# Mutating a nanobody against ResD

The target is the transcriptional regulatory protein ResD from Actinomycetes.

Target sequence: MGTILVVDDEPDLRFLAKRILTRAGHQVIAAGNGADALEAVRQVRPDLVVTDMMMPVMNGVELIRRLRADPVTAGIPILAASSDWHLAVEADAALAKPYGRADLVEAAERLLREGSDRR

Starting nanobody, numbered sequentially rather than by an antibody scheme: QVQLQESGGGLVQAGGSLRLSCAASGRTDILKIAGWFRQAPGKEREFVATVSLNSGRIVYADFVKGRFTLSRDNAKNMVYLQMNSLKPEDTAVYYCGASNTGMVSFRADGWDYWGQGTQVTVSS

Predicted complex (target, then binder):
């Protein structure tokens, strides 16, 4: 159980991921781009970030770099949900779109466990 | 249960080439992801390359820069890493890894199965 930030510029995919993870028992915060995601992180530090890579305003690569550069957020595990994994290598893991409900939940929960162990 | 066995390591001069092989046996039908990591002396095991066994999608670490090519033969349960233009900094033990999850981890602790490793040494 944890707080998960979902970042995706596609409203349907954002809502789908939020619904899936909420039904799995997690608290979910959503943002439509990297800039809004950084603002959300300032309000509540999530235990996991699930982000798309191709987004307007601030893309996933830049979001990851900003999170890594701040010591408060550098240790947060990051899952890239992307069709194009070459952009995702700065994340901790990637899950290809389209993904199944069970795959998203399993990936998120594995990263939440590993994130608490990495400190 | 799955067993992985690497081969093909050795000593090579800078600029040379090696081809690593990974044979999978046992319950290979459950595998969704395969790939290569490496560990240099005094460093953590780092991501090199991965392939989704379902889609065939391949991802390389940034340091590869086109020098390494991952390929596979699903009928033989083999994964290969062709390493060209080798540099002394490529010296490491290379590990074949596999996972039965749909998530590709760029961290070693996210993988389910490992081989024993094969030493690659690149001299200047």
């Amino acid at each position: 159980m944890g707080t998960i930030l979902v970042v995706d510029d596609e409203p349907d995919l954002r809502f789908l991921a939020k619904r899936i993870l909420t039904r799995a028992g997690h608290q979910v915060i959503a943002a439509g781009n990297g800039a809004d995601a950084l603002e959300a992180v300032r309000q509540v530090r999530p235990d996991l970030v699930v982000t798309d890579m191709m987004m307007p305003v601030m893309n996933g690569v830049e979001l990851i770099r900003r999170l890594r550069a701040d010591p408060v957020t550098a240790g947060i595990p990051i899952l890239a949900a992307s069709s194009d994994w070459h952009l995702a290598v700065e994340a901790d893991a990637a899950l290809a779109k389209p993904y199944g409900r069970a795959d998203l939940v399993e990936a998120a929960e594995r990263l939440l466990r590993e994130g608490s162990d990495r400190r | 249960q799955v067993q992985l066995q690497e081969s093909g390591g050795g000593l090579v001069q800078a600029g040379g080439s090696l081809r690593l092989s990974c044979a999978a046996s046992g319950r290979t039908d459950i595998l969704k992801i395969a790939g290569w990591f490496r560990q240099a002396p005094g460093k953590e095991r780092e991501f090199v390359a991965t392939v989704s066994l379902n889609s065939g999608r391949i991802v390389y670490a940034d340091f590869v820069k086109g020098r390494f090519t991952l390929s596979r033969d699903n009928a033989k349960n083999m994964v290969y890493l062709q390493m060209n233009s080798l540099k002394p900094e490529d010296t490491a033990v290379y590990y074949c890894g596999a996972s039965n999850t749909g998530m590709v981890s760029f961290r070693a602790d996210g993988w389910d199965y490992w081989g024993q490793g094969t030493q690659v040494t690149v001299s200047s």

Every structure and binding outcome here is computed, not measured.

## R57K/T101D/G110F

Binder R57 lies against target W85 and hydrogen-bonds to the S83 backbone. Binder T101 touches target E106, and the binder's G110 backbone hydrogen-bonds to target R110. The model returns greatly impaired binding for R57K/T101D/G110F. With no reliable pose to inspect, the cause stays open.

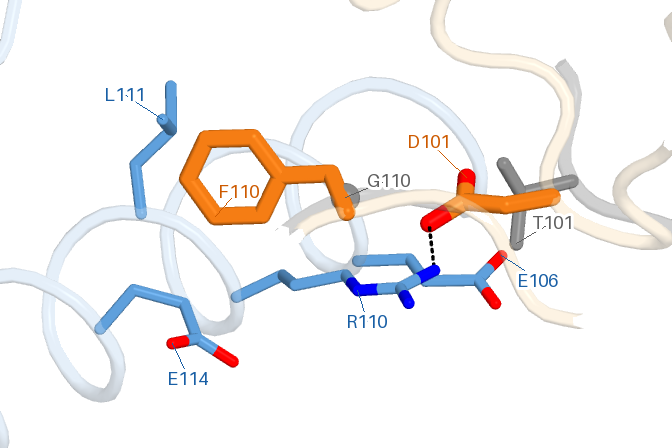
G110F and T101D near target E106, R110 and E114, with old side chains gray, new ones orange and target residues blue. Each close-up shows one of several predicted models, with close polar atoms joined by dashes; the description keeps to bonds found in a majority of the models.

## V104A/F106Y/D112E

Binder V104 and F106 pair backbones with target A94 and D92, while touching W85 and the A88–A94 patch, respectively. Binder D112 forms a salt bridge with target R110. Owing to these mutations, the predicted complex weakens sharply. No dependable pose emerges, so even conservative-looking changes can be costly together.

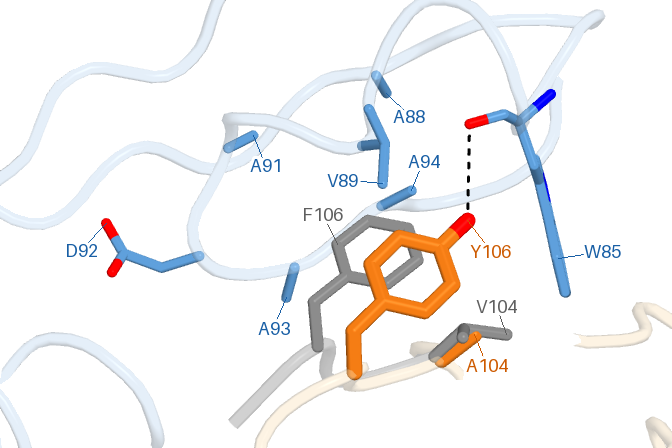
F106Y and V104A beside target W85, A88, D92 and A94.

## R57L/T101W/V104W

Binder R57 and V104 both touch target W85, and binder T101 meets target E106. Introduced into the running best, R57L/T101W/V104W produces a large loss in predicted binding. The binder cannot be placed reliably, perhaps because two tryptophans crowd its CDR3 loop.

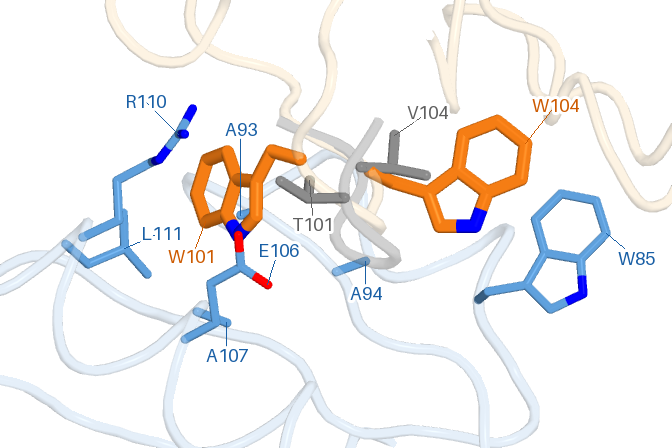
V104W and T101W among target W85, A94, E106 and R110.

## G102Y/D109R

Binder G102 only grazes target A94 and L95, while binder D109 sits against the like-charged target E114. The thing to know about G102Y/D109R is that it strengthens the modelled interaction. Y102 reaches target D103, and R109 rests on target E114. Binder N100 and T101 gain hydrogen bonds to target R110 and E106, though G110 loses its own. Relieved repulsion and added packing may both contribute. Both mutations are carried forward.

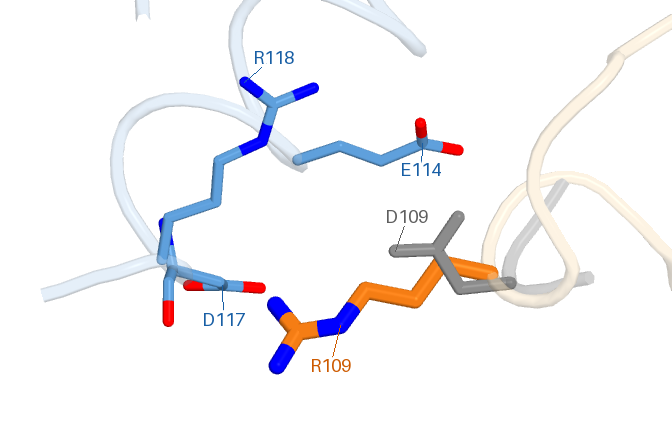
D109R beside target E114, D117 and R118.

## F106V/D112Y

Binder F106 covers the target's A88–A94 patch, and binder D112 pairs with target R110. I'd call F106V/D112Y a heavy loser for predicted binding. There is no trustworthy pose, but removing both a broad ring and a charge partner could explain it.

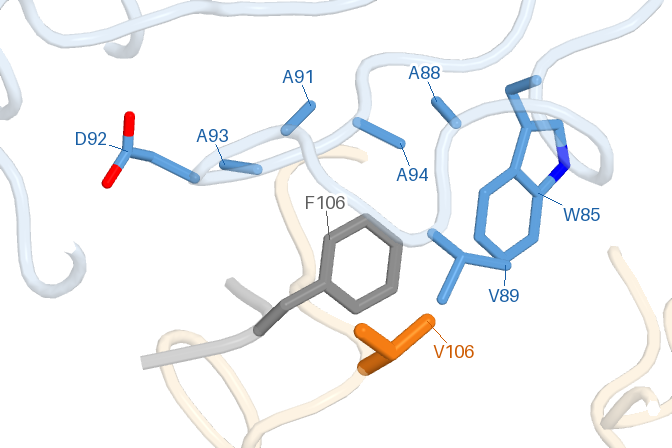
F106V facing target A88, V89, D92 and A93.

## N100K/Y102V/V104L

Binder N100 hydrogen-bonds to target R110, while Y102 and V104 touch target D103 and W85. The modelled mutant should bind about as well as the running best. V102 and L104 preserve the old contacts, but K100 disengages and binder T101 loses its bond to target E106. Those hydrogen bonds may be dispensable, or their loss offset. The mutant is not kept.

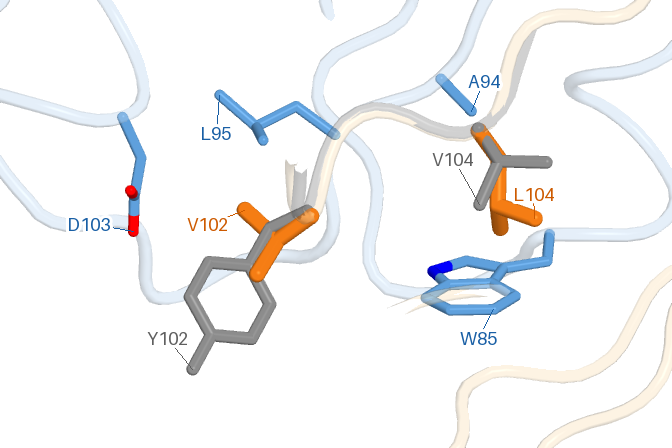
V104L and Y102V near target W85, A94 and D103.

## R57K/Y102F/F106I

Binder R57 contacts target S83 and W85, Y102 touches target D103, and F106 spans the target's A88–A94 patch. The prediction for this trio is severely impaired binding. Its pose is uncertain. Branched isoleucine may substitute poorly for a flat ring, though its effect is not isolated.

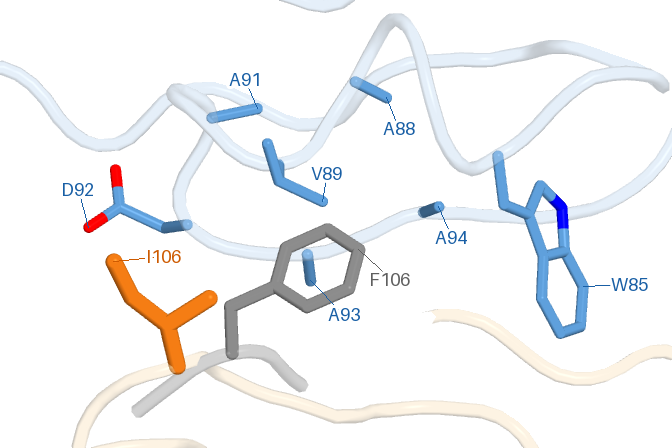
F106I laid onto the earlier design's pose, near target A88, D92 and A94.

## T101Y/F106M/R107Q

Binder T101 hydrogen-bonds to target E106. Binder F106 and R107 both touch target D92, the arginine through a salt bridge. With these mutations, the computed complex weakens greatly. No convincing pose remains to distinguish added bulk from a lost ring or charge.

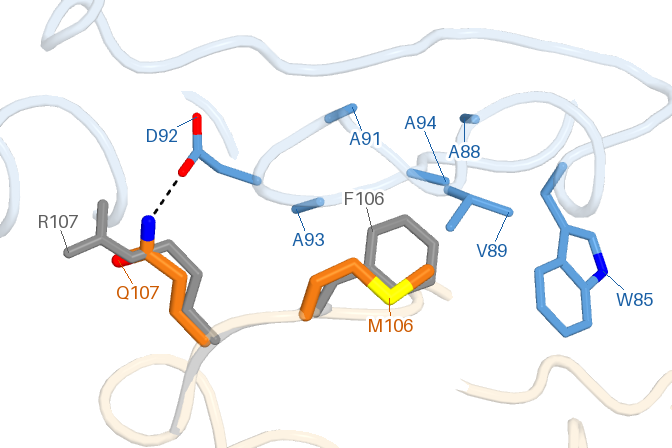
F106M and R107Q around target A88, D92 and A93.

## Y102V/M103R/V104L

Binder M103 nestles among target L79, A93, A107, R110 and L111, while its neighbours Y102 and V104 touch target D103 and W85. Placed in the running best, these mutations produce a loss in predicted binding. R103 gains a salt bridge to target E114, but leaves target L111 and approaches the positive R110. The other two mutations were tolerated alongside N100K, so charge in this largely hydrophobic pocket is the likely problem.

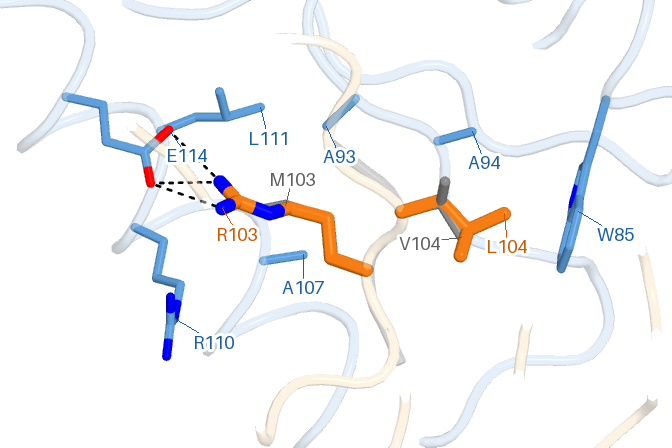
M103R and V104L among target A94, R110, L111 and E114.

## R107Q/G110D

Binder R107 forms a salt bridge with target D92, and binder G110 skims target R110 and E114. The point about R107Q/G110D is that it greatly weakens the predicted interaction. Q107 loses the bridge. D110 bonds to target R110 and R118 but sits near the acidic E114, and binder R57 loses its bond to target S83. The lost bridge and new repulsion plausibly outweigh the gains.

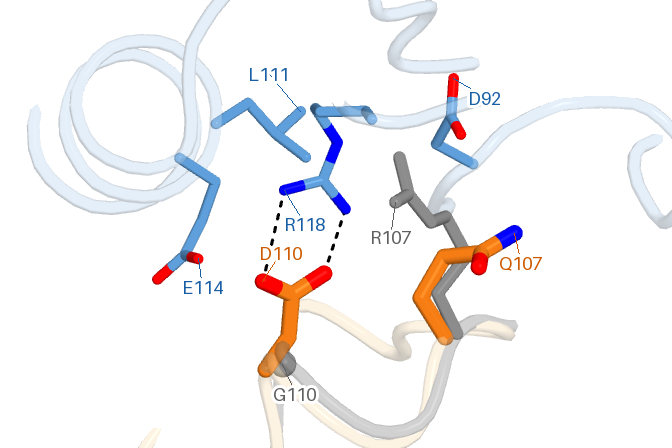
R107Q and G110D near target D92, E114 and R118.

## I58T/T101S/Y102A

Binder I58 has no stable target contact, T101 touches target E106 and R110, and Y102 lies on target D103. I'd call this combination a winner for predicted binding. S101 keeps the hydrogen bond to target E106, A102 still reaches target D103, and T58 stays unengaged. Small side chains apparently suffice, although the contacts do not explain the gain. All three are carried forward.

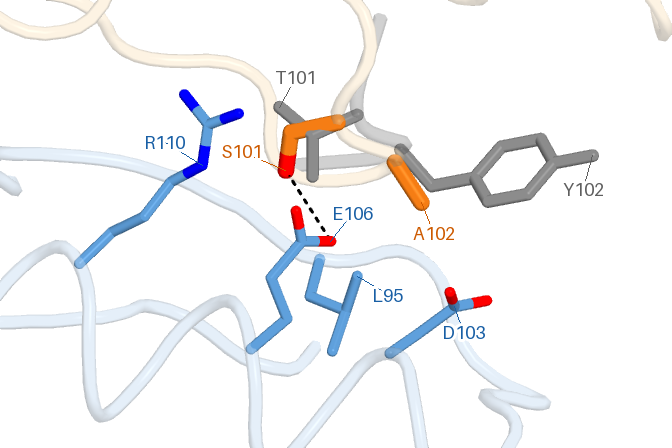
Y102A and T101S beside target D103, E106 and R110.

## I33T/R57F/V104L

Binder I33 makes no lasting contact, while R57 and V104 lean on target W85. This mutant is expected to bind more tightly than the running best. F57 spreads across target S83, D84, W85 and A96, and L104 packs against target A94 while keeping its backbone bond. T33 remains unengaged, but neighbouring K32 gains a salt bridge to target D103. Broader aromatic packing is one plausible contributor. This becomes the running best.

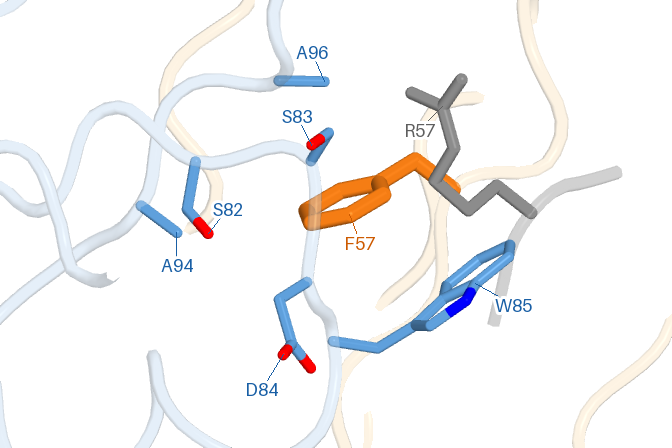
R57F against target S83, D84, W85 and A96.

## N54S/N100K

Binder N54 has no steady partner, and N100 hydrogen-bonds to target R110. The model reports essentially unaltered binding for N54S/N100K. Neither new residue engages the target, again suggesting that the N100 bond matters little. The running best stands.

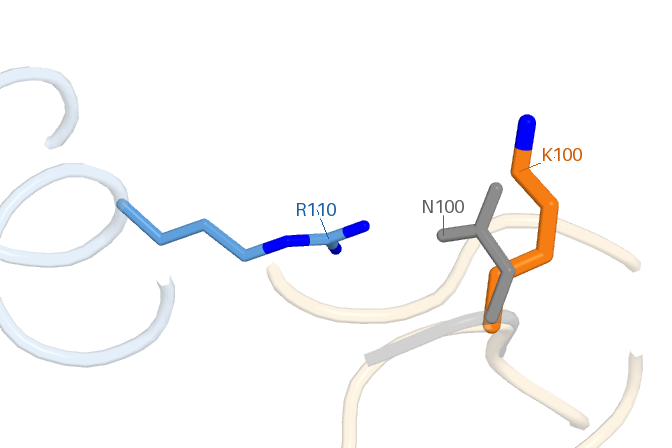
N100K near target R110.

## N100K/A108E/W111Y

Binder N100 bonds to target R110, A108 pairs backbones with target R119, and W111 lacks a stable contact. Owing to these mutations, the predicted complex strengthens. None of the new residues holds the target. Elsewhere, binder F47 gains contact with target A88, and binder F57 and T58 with target H86, while contacts to target R119 disappear. The benefit may therefore come from a shift in how the binder sits. All three are carried forward.

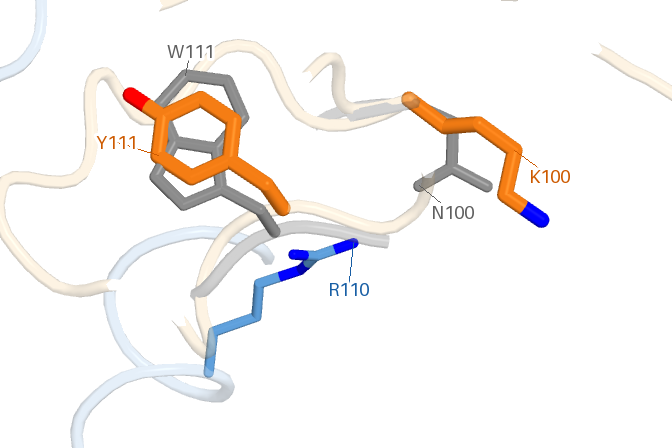
N100K and W111Y with target R110.

## S99P/A102P/R107P

Binder S99 brushes target R110, A102 touches target D103, and R107 bridges to target D92. Introduced into the running best, the prolines produce a large loss in computed binding. P102 adds contact with target E106, but P107 cannot form the salt bridge, and binder F57 leaves target S82 and S83. Proline's constrained backbone may also distort the loop.

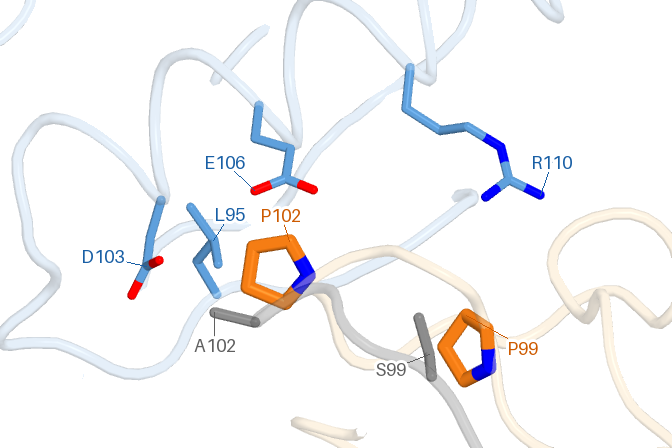
A102P and S99P near target D103, E106 and R110.

## F106L/R109S/D112E

Binder F106 covers the target's A88–A94 patch, while R109 and D112 form salt bridges with target D117 and R110. What matters about this set is that it sharply weakens the modelled interaction. L106 keeps its backbone bond but loses target A88, A91 and A94. S109 hydrogen-bonds to target E114 but gives up the D117 bridge, whereas E112 retains its bridge. Reduced packing and the lost charge pair are the likelier causes.

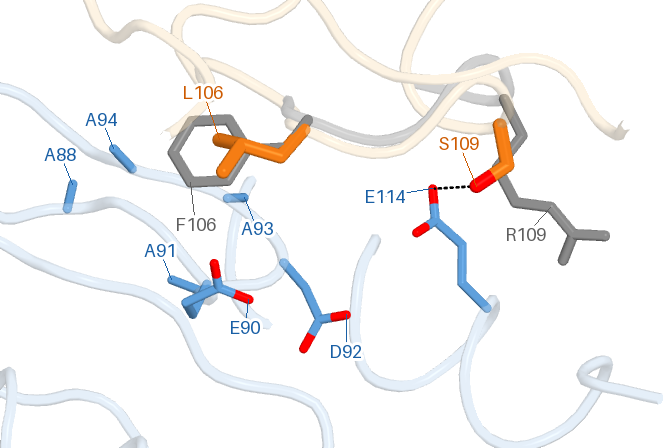
F106L and R109S among target A88, D92, A94 and E114.

## S101G/R107H/D112L

Binder S101 hydrogen-bonds to target E106, while R107 and D112 bridge to target D92 and R110. I'd call S101G/R107H/D112L a loser for predicted binding, by a wide margin. H107 still hydrogen-bonds to target D92, but G101 scarcely reaches the target and L112 disengages. Losing both salt bridges probably accounts for much of the drop.

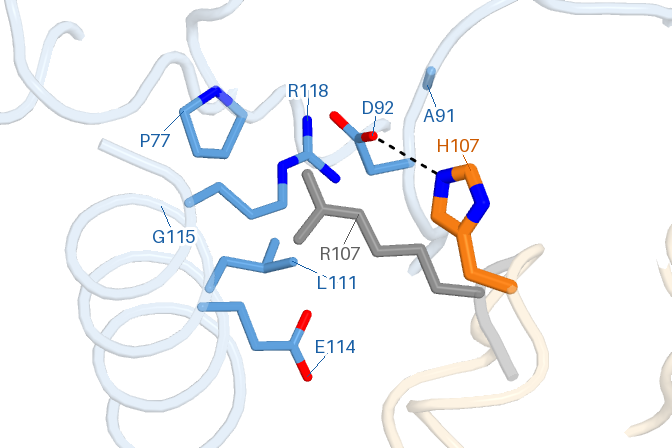
R107H near target D92, E114 and R118.

## The overall best design

The best design comes from the N100K/A108E/W111Y step and is predicted to bind far better than the start. In total it carries I33T/R57F/I58T/N100K/T101S/G102A/V104L/A108E/D109R/W111Y.

Final sequence: QVQLQESGGGLVQAGGSLRLSCAASGRTDILKTAGWFRQAPGKEREFVATVSLNSGFTVYADFVKGRFTLSRDNAKNMVYLQMNSLKPEDTAVYYCGASKSAMLSFRERGYDYWGQGTQVTVSS

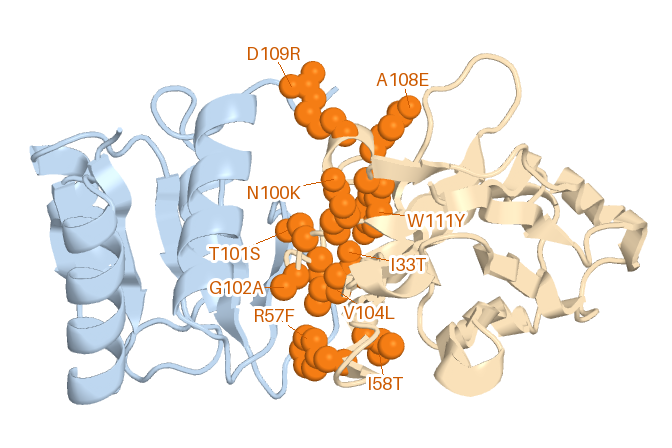
The final complex, with the target pale blue, the binder pale orange and side chains that differ from the start as orange spheres.

## What ResD wants from a binder

The predictions favor a hydrophobic CDR3 core: methionine at binder position 103 among target A93, A107 and L111, leucine or valine at 104, and phenylalanine at 106. The last two positions also pair backbones with target A94 and D92. Every mutant replacing F106 fares far worse, although each carries other mutations too.

Around that core, the predictions favor complementary charges, with binder R107 facing target D92, R109 facing target E114 and D117, and D112 facing target R110. A small hydroxyl side chain at binder 101 serves target E106, and alanine suffices at 102. In CDR2, phenylalanine at 57 appears to suit the target's S82–H86 stretch.

The predictions disfavor mutants that put charge at binder 103, aspartate at 110, large aromatics at 101 or several prolines in CDR3, and those that remove the salt bridges at 107 and 112. Because these mutations always come in groups, each single-position preference remains an inference.